The binder covers a patch of a bacterial MoaD/ThiS family protein in which exposed aromatic side chains on short helices are bordered by charged and polar loop residues. The binder is a nanobody (VHH), and both chains are numbered sequentially rather than by an antibody scheme. All structures and binding effects described here are computed predictions, not experimental findings.

Target: MLTVRLTPHLKRFFPVPDEVQVDATTLPEMVQRLDDLWPGLGFYVVDERGALRENVAIWVDGTRLLDRSRFGEPVRDGAVVHVMQALSGG

Starting design: QVQLVESGGGLVQAGGSLRLSCAASGFTSDEKVVHWYRQAPGKEREWVAAIIWITGKPHYADSVKGRFTISRDNAKNTVYLQMNSLKPEDTAVYYCNVLEFDSYGEIYEYWGQGTQVTVSS

The starting design is the first running best. Its CDR1 and CDR2 lie against target P39, F43 and nearby charges, while CDR3 stretches from target F13 and F14 across Y44 to R53, N55 and Q85.

## Mutant 1

The binder with I54M and Y104Q is predicted to underperform the running best. I54 in CDR2 packs against target F43 and E48, while Y104 in CDR3 rests on target N55 and makes a backbone hydrogen bond to Q85. The mutant has no reliable pose. Both new side chains are more flexible and may pack less well.

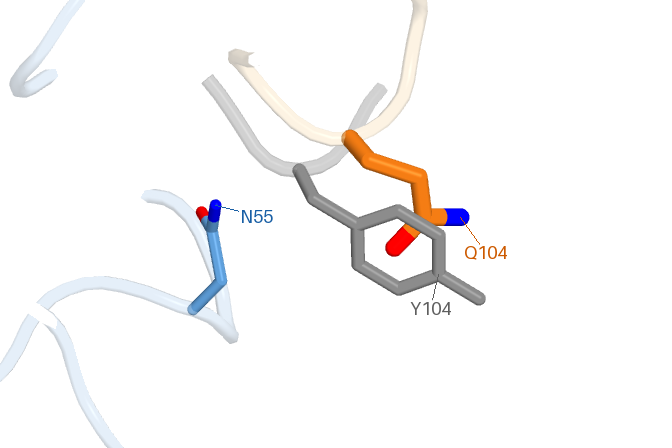
Y104Q beside target N55, with the old side chain gray, the new one orange and the target blue. Dashes in these pictures mark polar contacts in a single prediction; a bond that most other predictions lack is treated as absent in the text.

## Mutant 2

It is through D102V and Y104N that CDR3 is modified, and predicted affinity falls sharply. Binder D102 bonds to target R53 through the backbone, which valine could in principle preserve, but no dependable pose emerges. Losing an acid near that arginine, or the ring on target N55, could be responsible.

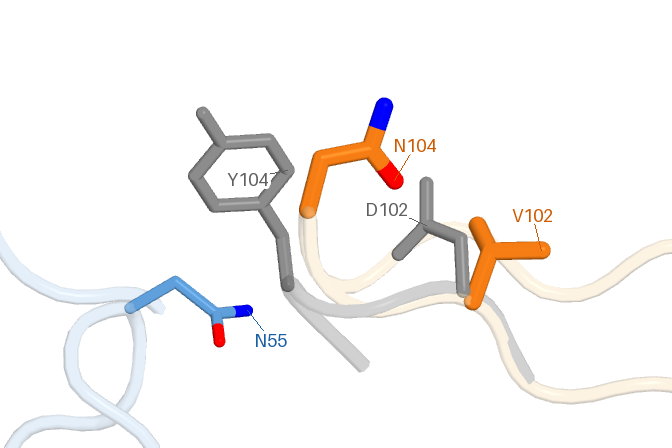
Y104N and D102V, shown with target N55.

## Mutant 3

Once K32V and I54W are made, the modelled interaction is severely undermined. K32 in CDR1 only grazes target F43. Tryptophan may be too large for the place binder I54 fills against target F43 and E48, although the mutant's placement is too uncertain to show a clash.

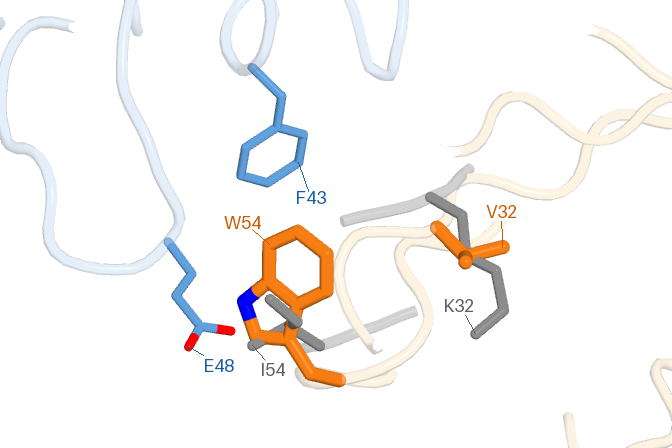
I54W and K32V, shown with target F43 and E48.

## Mutant 4

With D30L and E31Q in CDR1, predicted affinity improves. Binder E31 forms a salt bridge with target R53 but sits close to the like charge of target E48. Neutral Q31 hydrogen-bonds to both and still packs on target F43. Position 30 makes no steady contact before or after. Removing negative charge near target D47 and E48 probably outweighs the lost salt bridge. This mutant becomes the running best.

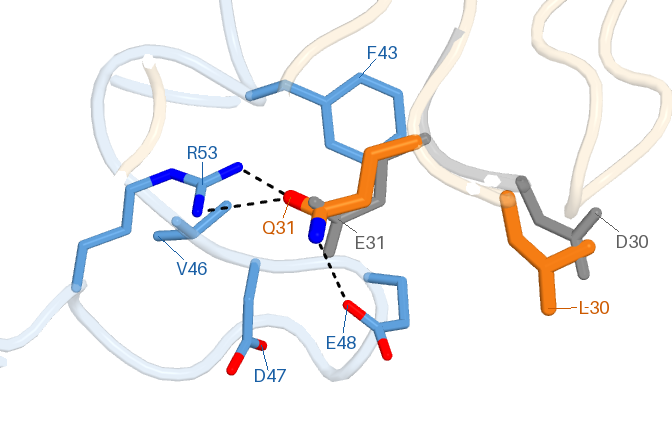
E31Q and D30L, shown with target F43, D47, E48 and R53.

## Mutant 5

If V33L, I54Y, F101V and E109N are introduced, binding is expected to weaken greatly. F101 in CDR3 lies among target F14, G40, F43 and Y44, a space valine is unlikely to fill. The other mutations alter residues touching target P39 and G40 (binder V33), E48 (binder I54) and F13 (binder E109). With no credible pose, their shares cannot be separated.

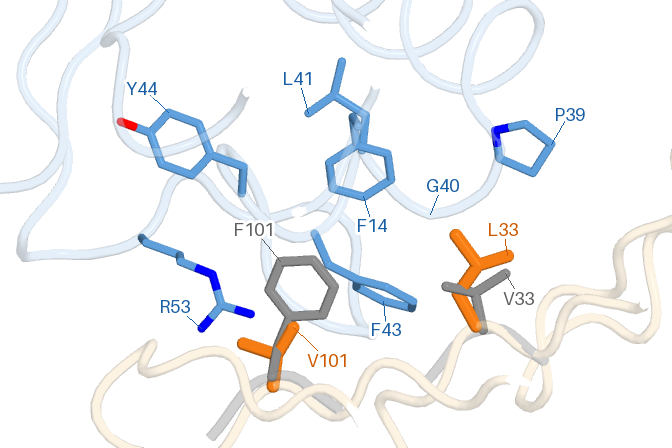
F101V and V33L overlaid on the earlier pose, with target F14, P39, G40, F43 and Y44.

## Mutant 6

V33I, A50N, I52L and L99P render the binder far less potent in the prediction, and its position on the target is unresolved. Binder V33 in CDR1 and A50 and I52 in CDR2 surround target P39, so reshaping them together may spoil a close fit. Proline could also distort CDR3 where L99 meets target F13 and F14.

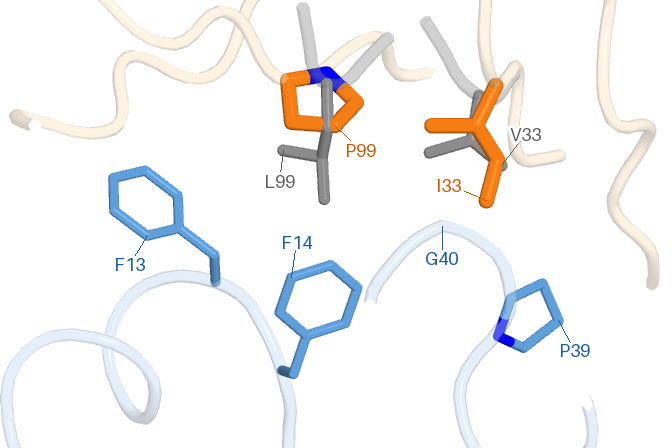
V33I and L99P overlaid on the earlier pose, with target F13, F14, P39 and G40.

## Mutant 7

The binder with I54V, F101Y and Y104S is predicted to outbind the running best. Y101 keeps the ring against target F43 and Y44, gives up F14, and adds a hydrogen bond to the backbone of target G40. The smaller V54 still touches target E48, and S104 retains the backbone bond that Y104 makes to target N55 in the running best. Binder L30 and Q31 also gain packing on target E48 and D47, respectively. The new hydrogen bond is a plausible, though not isolated, source of the gain. All three mutations are carried forward.

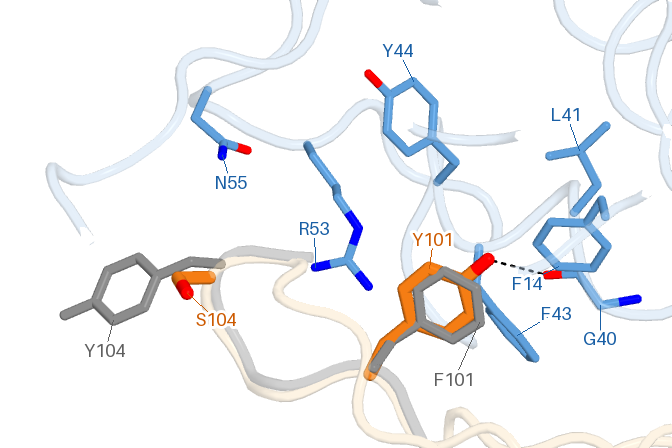
F101Y and Y104S, shown with target G40, F43, Y44 and N55.

## Mutant 8

It is through L99K, Y101E, I107E and E109R that CDR3 changes, and computed affinity drops steeply, leaving no reliable pose. The original residues pack against target F13, F14, F43 and Y44. Charged groups at positions 99, 101 and 107 would probably be costly to bury against these rings.

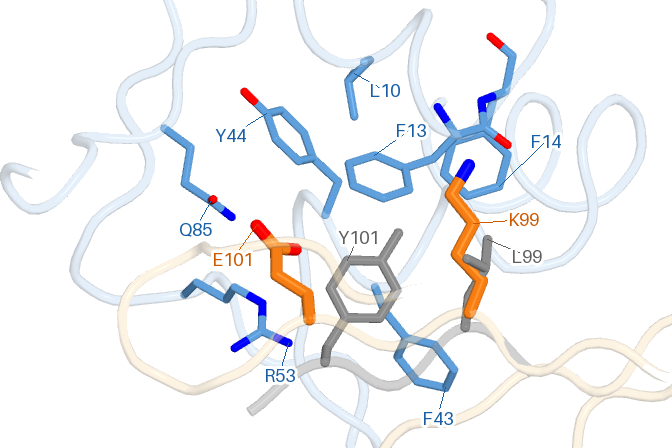
Y101E and L99K overlaid on the earlier pose, with target F13, F14, F43 and Y44.

## Mutant 9

Once Q31H, H59K, Y101Q and G105Y are made, the predicted interaction is much weaker and the pose shifts. K59 in CDR2 gains salt bridges to target D35 and D36, and Y105 in CDR3 reaches target N55, L87 and G89. However, H31 keeps only the bond to target R53, Q101 keeps only target Y44, and binder V33 and A50 leave target P39. The new peripheral contacts apparently cannot offset the losses at the center.

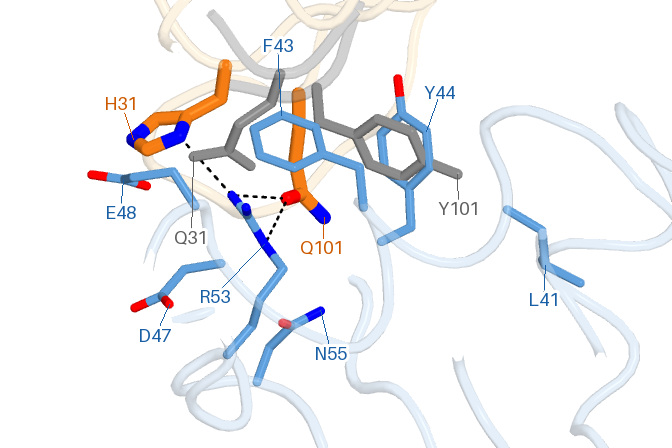
Y101Q and Q31H, shown with target F43, Y44, E48 and R53.

## Mutant 10

With V54I, S103G, S104Q and E109Y, predicted affinity worsens greatly and no pose is well defined. V54I restores a starting residue, and E109Y puts a ring beside target F13. Binder S103 and S104 hold target R53 and N55 through backbone bonds, which a change in loop shape might disturb, but the contacts do not identify a cause.

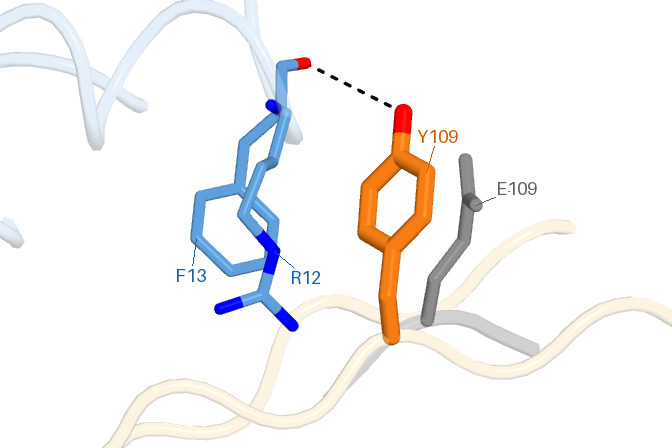
E109Y, shown with target R12 and F13.

## Mutant 11

If A50L, Y101Q and S103D are introduced, binding is expected to become far weaker, and the binder cannot be placed with confidence. Leucine may crowd target P39, and glutamine removes the ring lying on target F43 and Y44. Any attraction between binder D103 and target R53 is apparently insufficient.

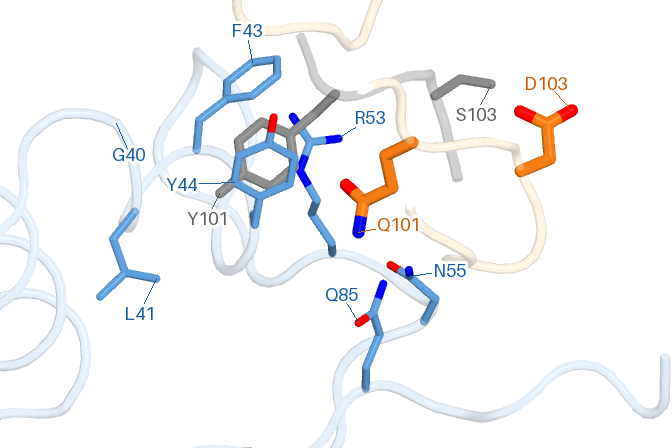
Y101Q and S103D, shown with target G40, F43, Y44 and R53.

## Mutant 12

L30Y, I52L and G105T make the binder much less potent in the model, with no settled pose. Binder L30 touches target E48, and I52 packs on target P39 and F43. G105 only brushes target R53 and Q85, but a branched residue there may restrict a CDR3 conformation that glycine allows.

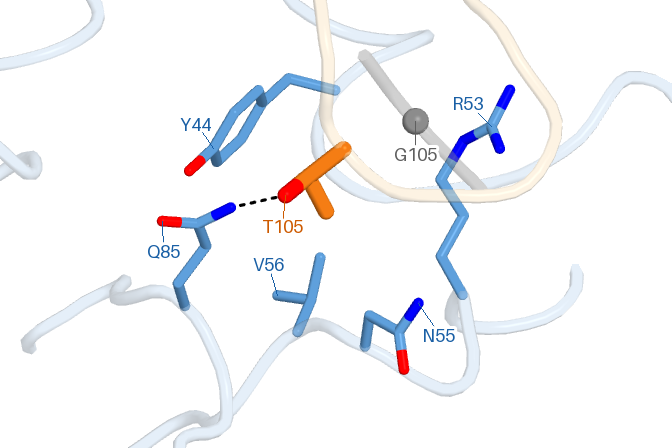
G105T, shown with target Y44, R53, N55 and Q85.

## Mutant 13

The binder with L30R, I52N, S103Q and S104G is predicted to bind more tightly than the running best. R30 replaces simple packing on target E48 with a salt bridge, a likely contributor at this acidic edge. N52 keeps target F43 but releases P39, and Q103 and G104 preserve the backbone bonds to target R53 and N55. Nearby, binder V33 moves from target P39 to F43, I107 gains target F14, and Q31 leaves target D47 and now bonds to the backbone of E48. All four mutations are kept.

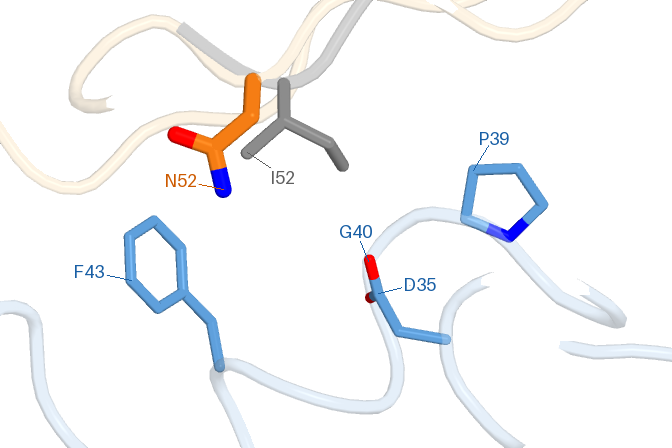
I52N, shown with target P39, G40 and F43.

## Mutant 14

It is through V33F, L99A, E106D and I107V that the binder is altered, and its predicted affinity falls markedly. No trustworthy pose remains. Phenylalanine may overfill the space at target G40 and F43, while shortening binder L99 and I107 probably uncovers target F13, F14 and Y44. Binder E106 has only marginal contact with target H9 and Q85.

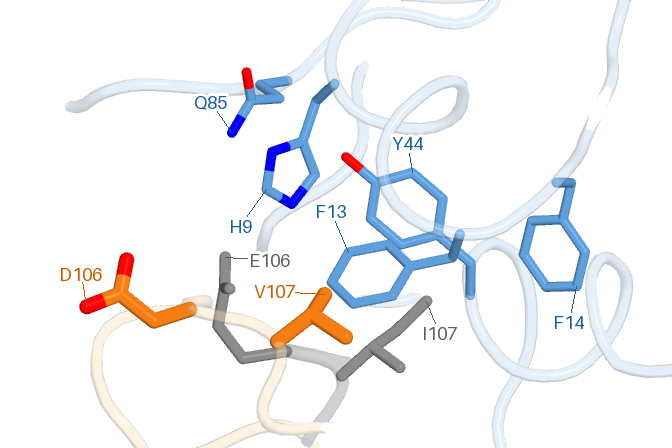
I107V and E106D overlaid on the earlier pose, with target H9, F13, F14, Y44 and Q85.

## Mutant 15

Once N52S, Y101F, Q103Y and G105A are made, the computed interaction is greatly weakened. F101 packs much as tyrosine does but lacks the hydrogen bond to target G40. S52 scarcely reaches target F43, and binder Q31 loses its hold on target E48. Y103 keeps the backbone bond to target R53, and A105 gains packing on Y44. The lost hydrogen bonds may explain part of the decline.

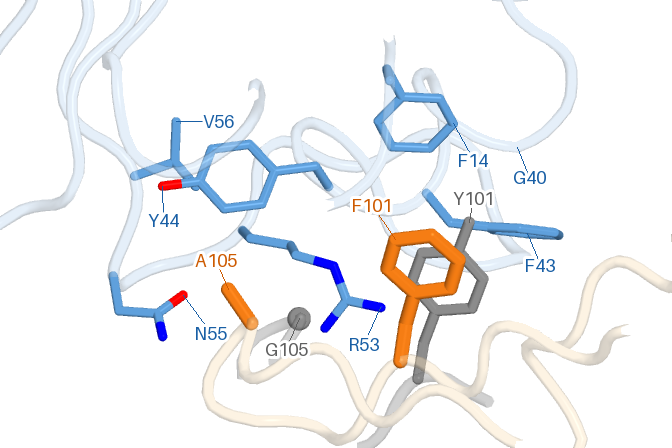
Y101F and G105A, shown with target G40, F43, Y44 and R53.

## Mutant 16

With N52I, V54I, Q103S and G104E, predicted affinity is far lower. The first three restore starting residues, and all four keep their contacts, with I52 regaining target P39. Elsewhere, binder Q31 and H35 lose hydrogen bonds to the backbone of target E48 and P39, respectively. These indirect losses suggest a subtly different seating, although they do not clearly account for so large a drop.

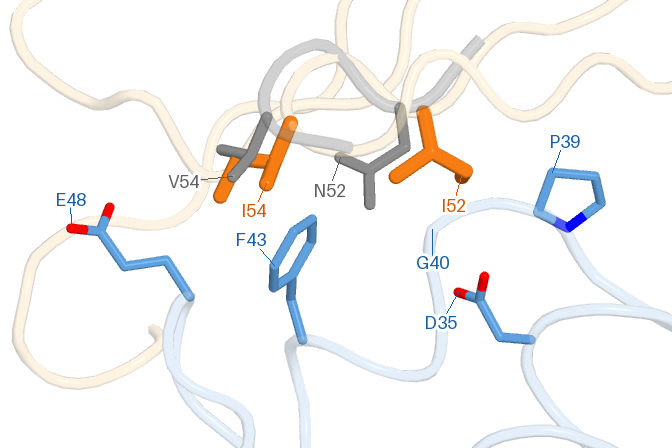
N52I and V54I, shown with target P39, F43 and E48.

## Mutant 17

If Q31R, K32N, N52T and I107L are introduced, binding is expected to weaken substantially, and the pose becomes uncertain. Binder Q31 links target E48 and R53, whereas arginine would suit the former and could repel the latter. Leucine also changes the shape presented to target F13, F14 and Y44, and the other two mutations lie beside target F43.

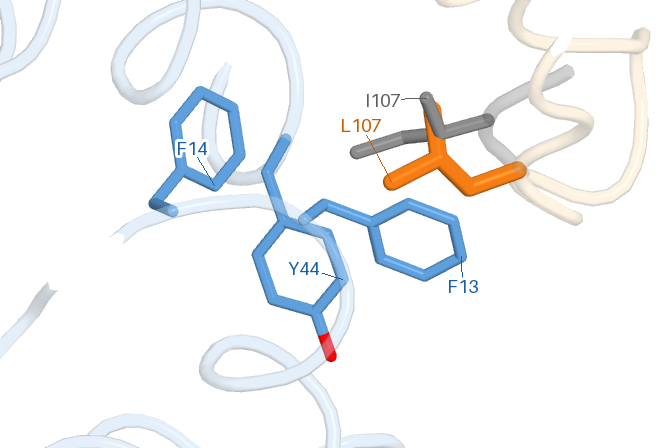
I107L, shown with target F13, F14 and Y44.

## Mutant 18

V33Y, V54L and L99F leave the binder far less potent by prediction, without a convincing pose. Each enlarges a residue already in contact: binder V33 with target G40 and F43, V54 with target F43 and E48, and L99 with target F14. Crowding is a reasonable inference.

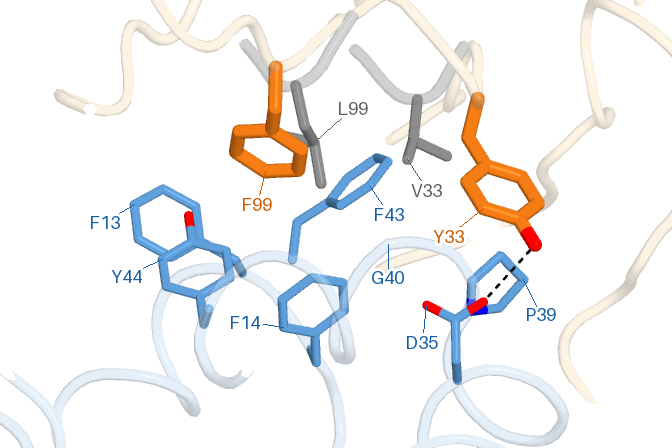
V33Y and L99F, shown with target F13, F14, G40 and F43.

## Mutant 19

The binder with Q31V, K57R and Y101F is predicted to fall far short of the running best. R57 in CDR2 preserves the salt bridge to target D36. However, V31 makes no steady contact, F101 cannot hydrogen-bond to target G40, and binder R30 loses its salt bridge to target E48. Loss of these polar anchors probably drives the result.

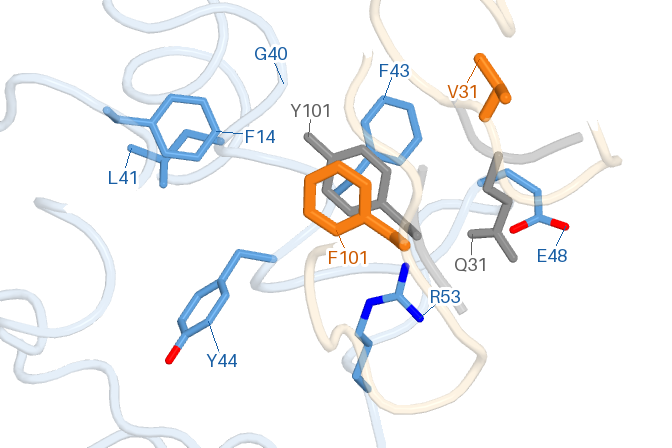
Y101F and Q31V, shown with target G40, F43, Y44, E48 and R53.

## The final design

The best design overall is mutant 13, which is predicted to bind far better than the start and has a confidently modelled interface. It differs from the start by D30R, E31Q, I52N, I54V, F101Y, S103Q and Y104G.

Final design: QVQLVESGGGLVQAGGSLRLSCAASGFTSRQKVVHWYRQAPGKEREWVAAINWVTGKPHYADSVKGRFTISRDNAKNTVYLQMNSLKPEDTAVYYCNVLEYDQGGEIYEYWGQGTQVTVSS

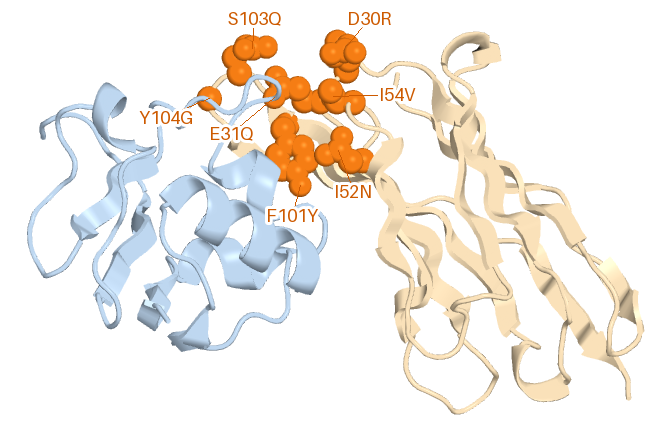
The final complex, with the target pale blue, the binder pale orange and side chains that differ from the start as orange spheres.

## What the target wants

Because every mutant combines mutations, preferences at single positions are inferences. At the center, the predictions favor an aromatic residue at binder position 101, preferably tyrosine, which covers target F43 and Y44 and bonds to the backbone of G40. Medium-sized aliphatic residues, binder L99 and I107, suit target F13 and F14. Compact residues at binder positions 33, 50, 52 and 54 fit the surface around target P39 and F43, with binder H35 and framework W47 also resting on P39.

At the edges, the predictions favor a positive charge at binder position 30 for target E48, a neutral glutamine at 31 between target E48 and R53, and a basic residue at 57 for target D36. Binder positions 102 to 104 hold target R53 and N55 through backbone bonds, and the improved designs from mutant 7 onward have small residues at 104 and 105.

The predictions disfavor combinations that add bulk at binder positions 33, 50 or 54, remove the ring at 101, place charges at 99 or 107, or give up the hydrogen bonds of Q31.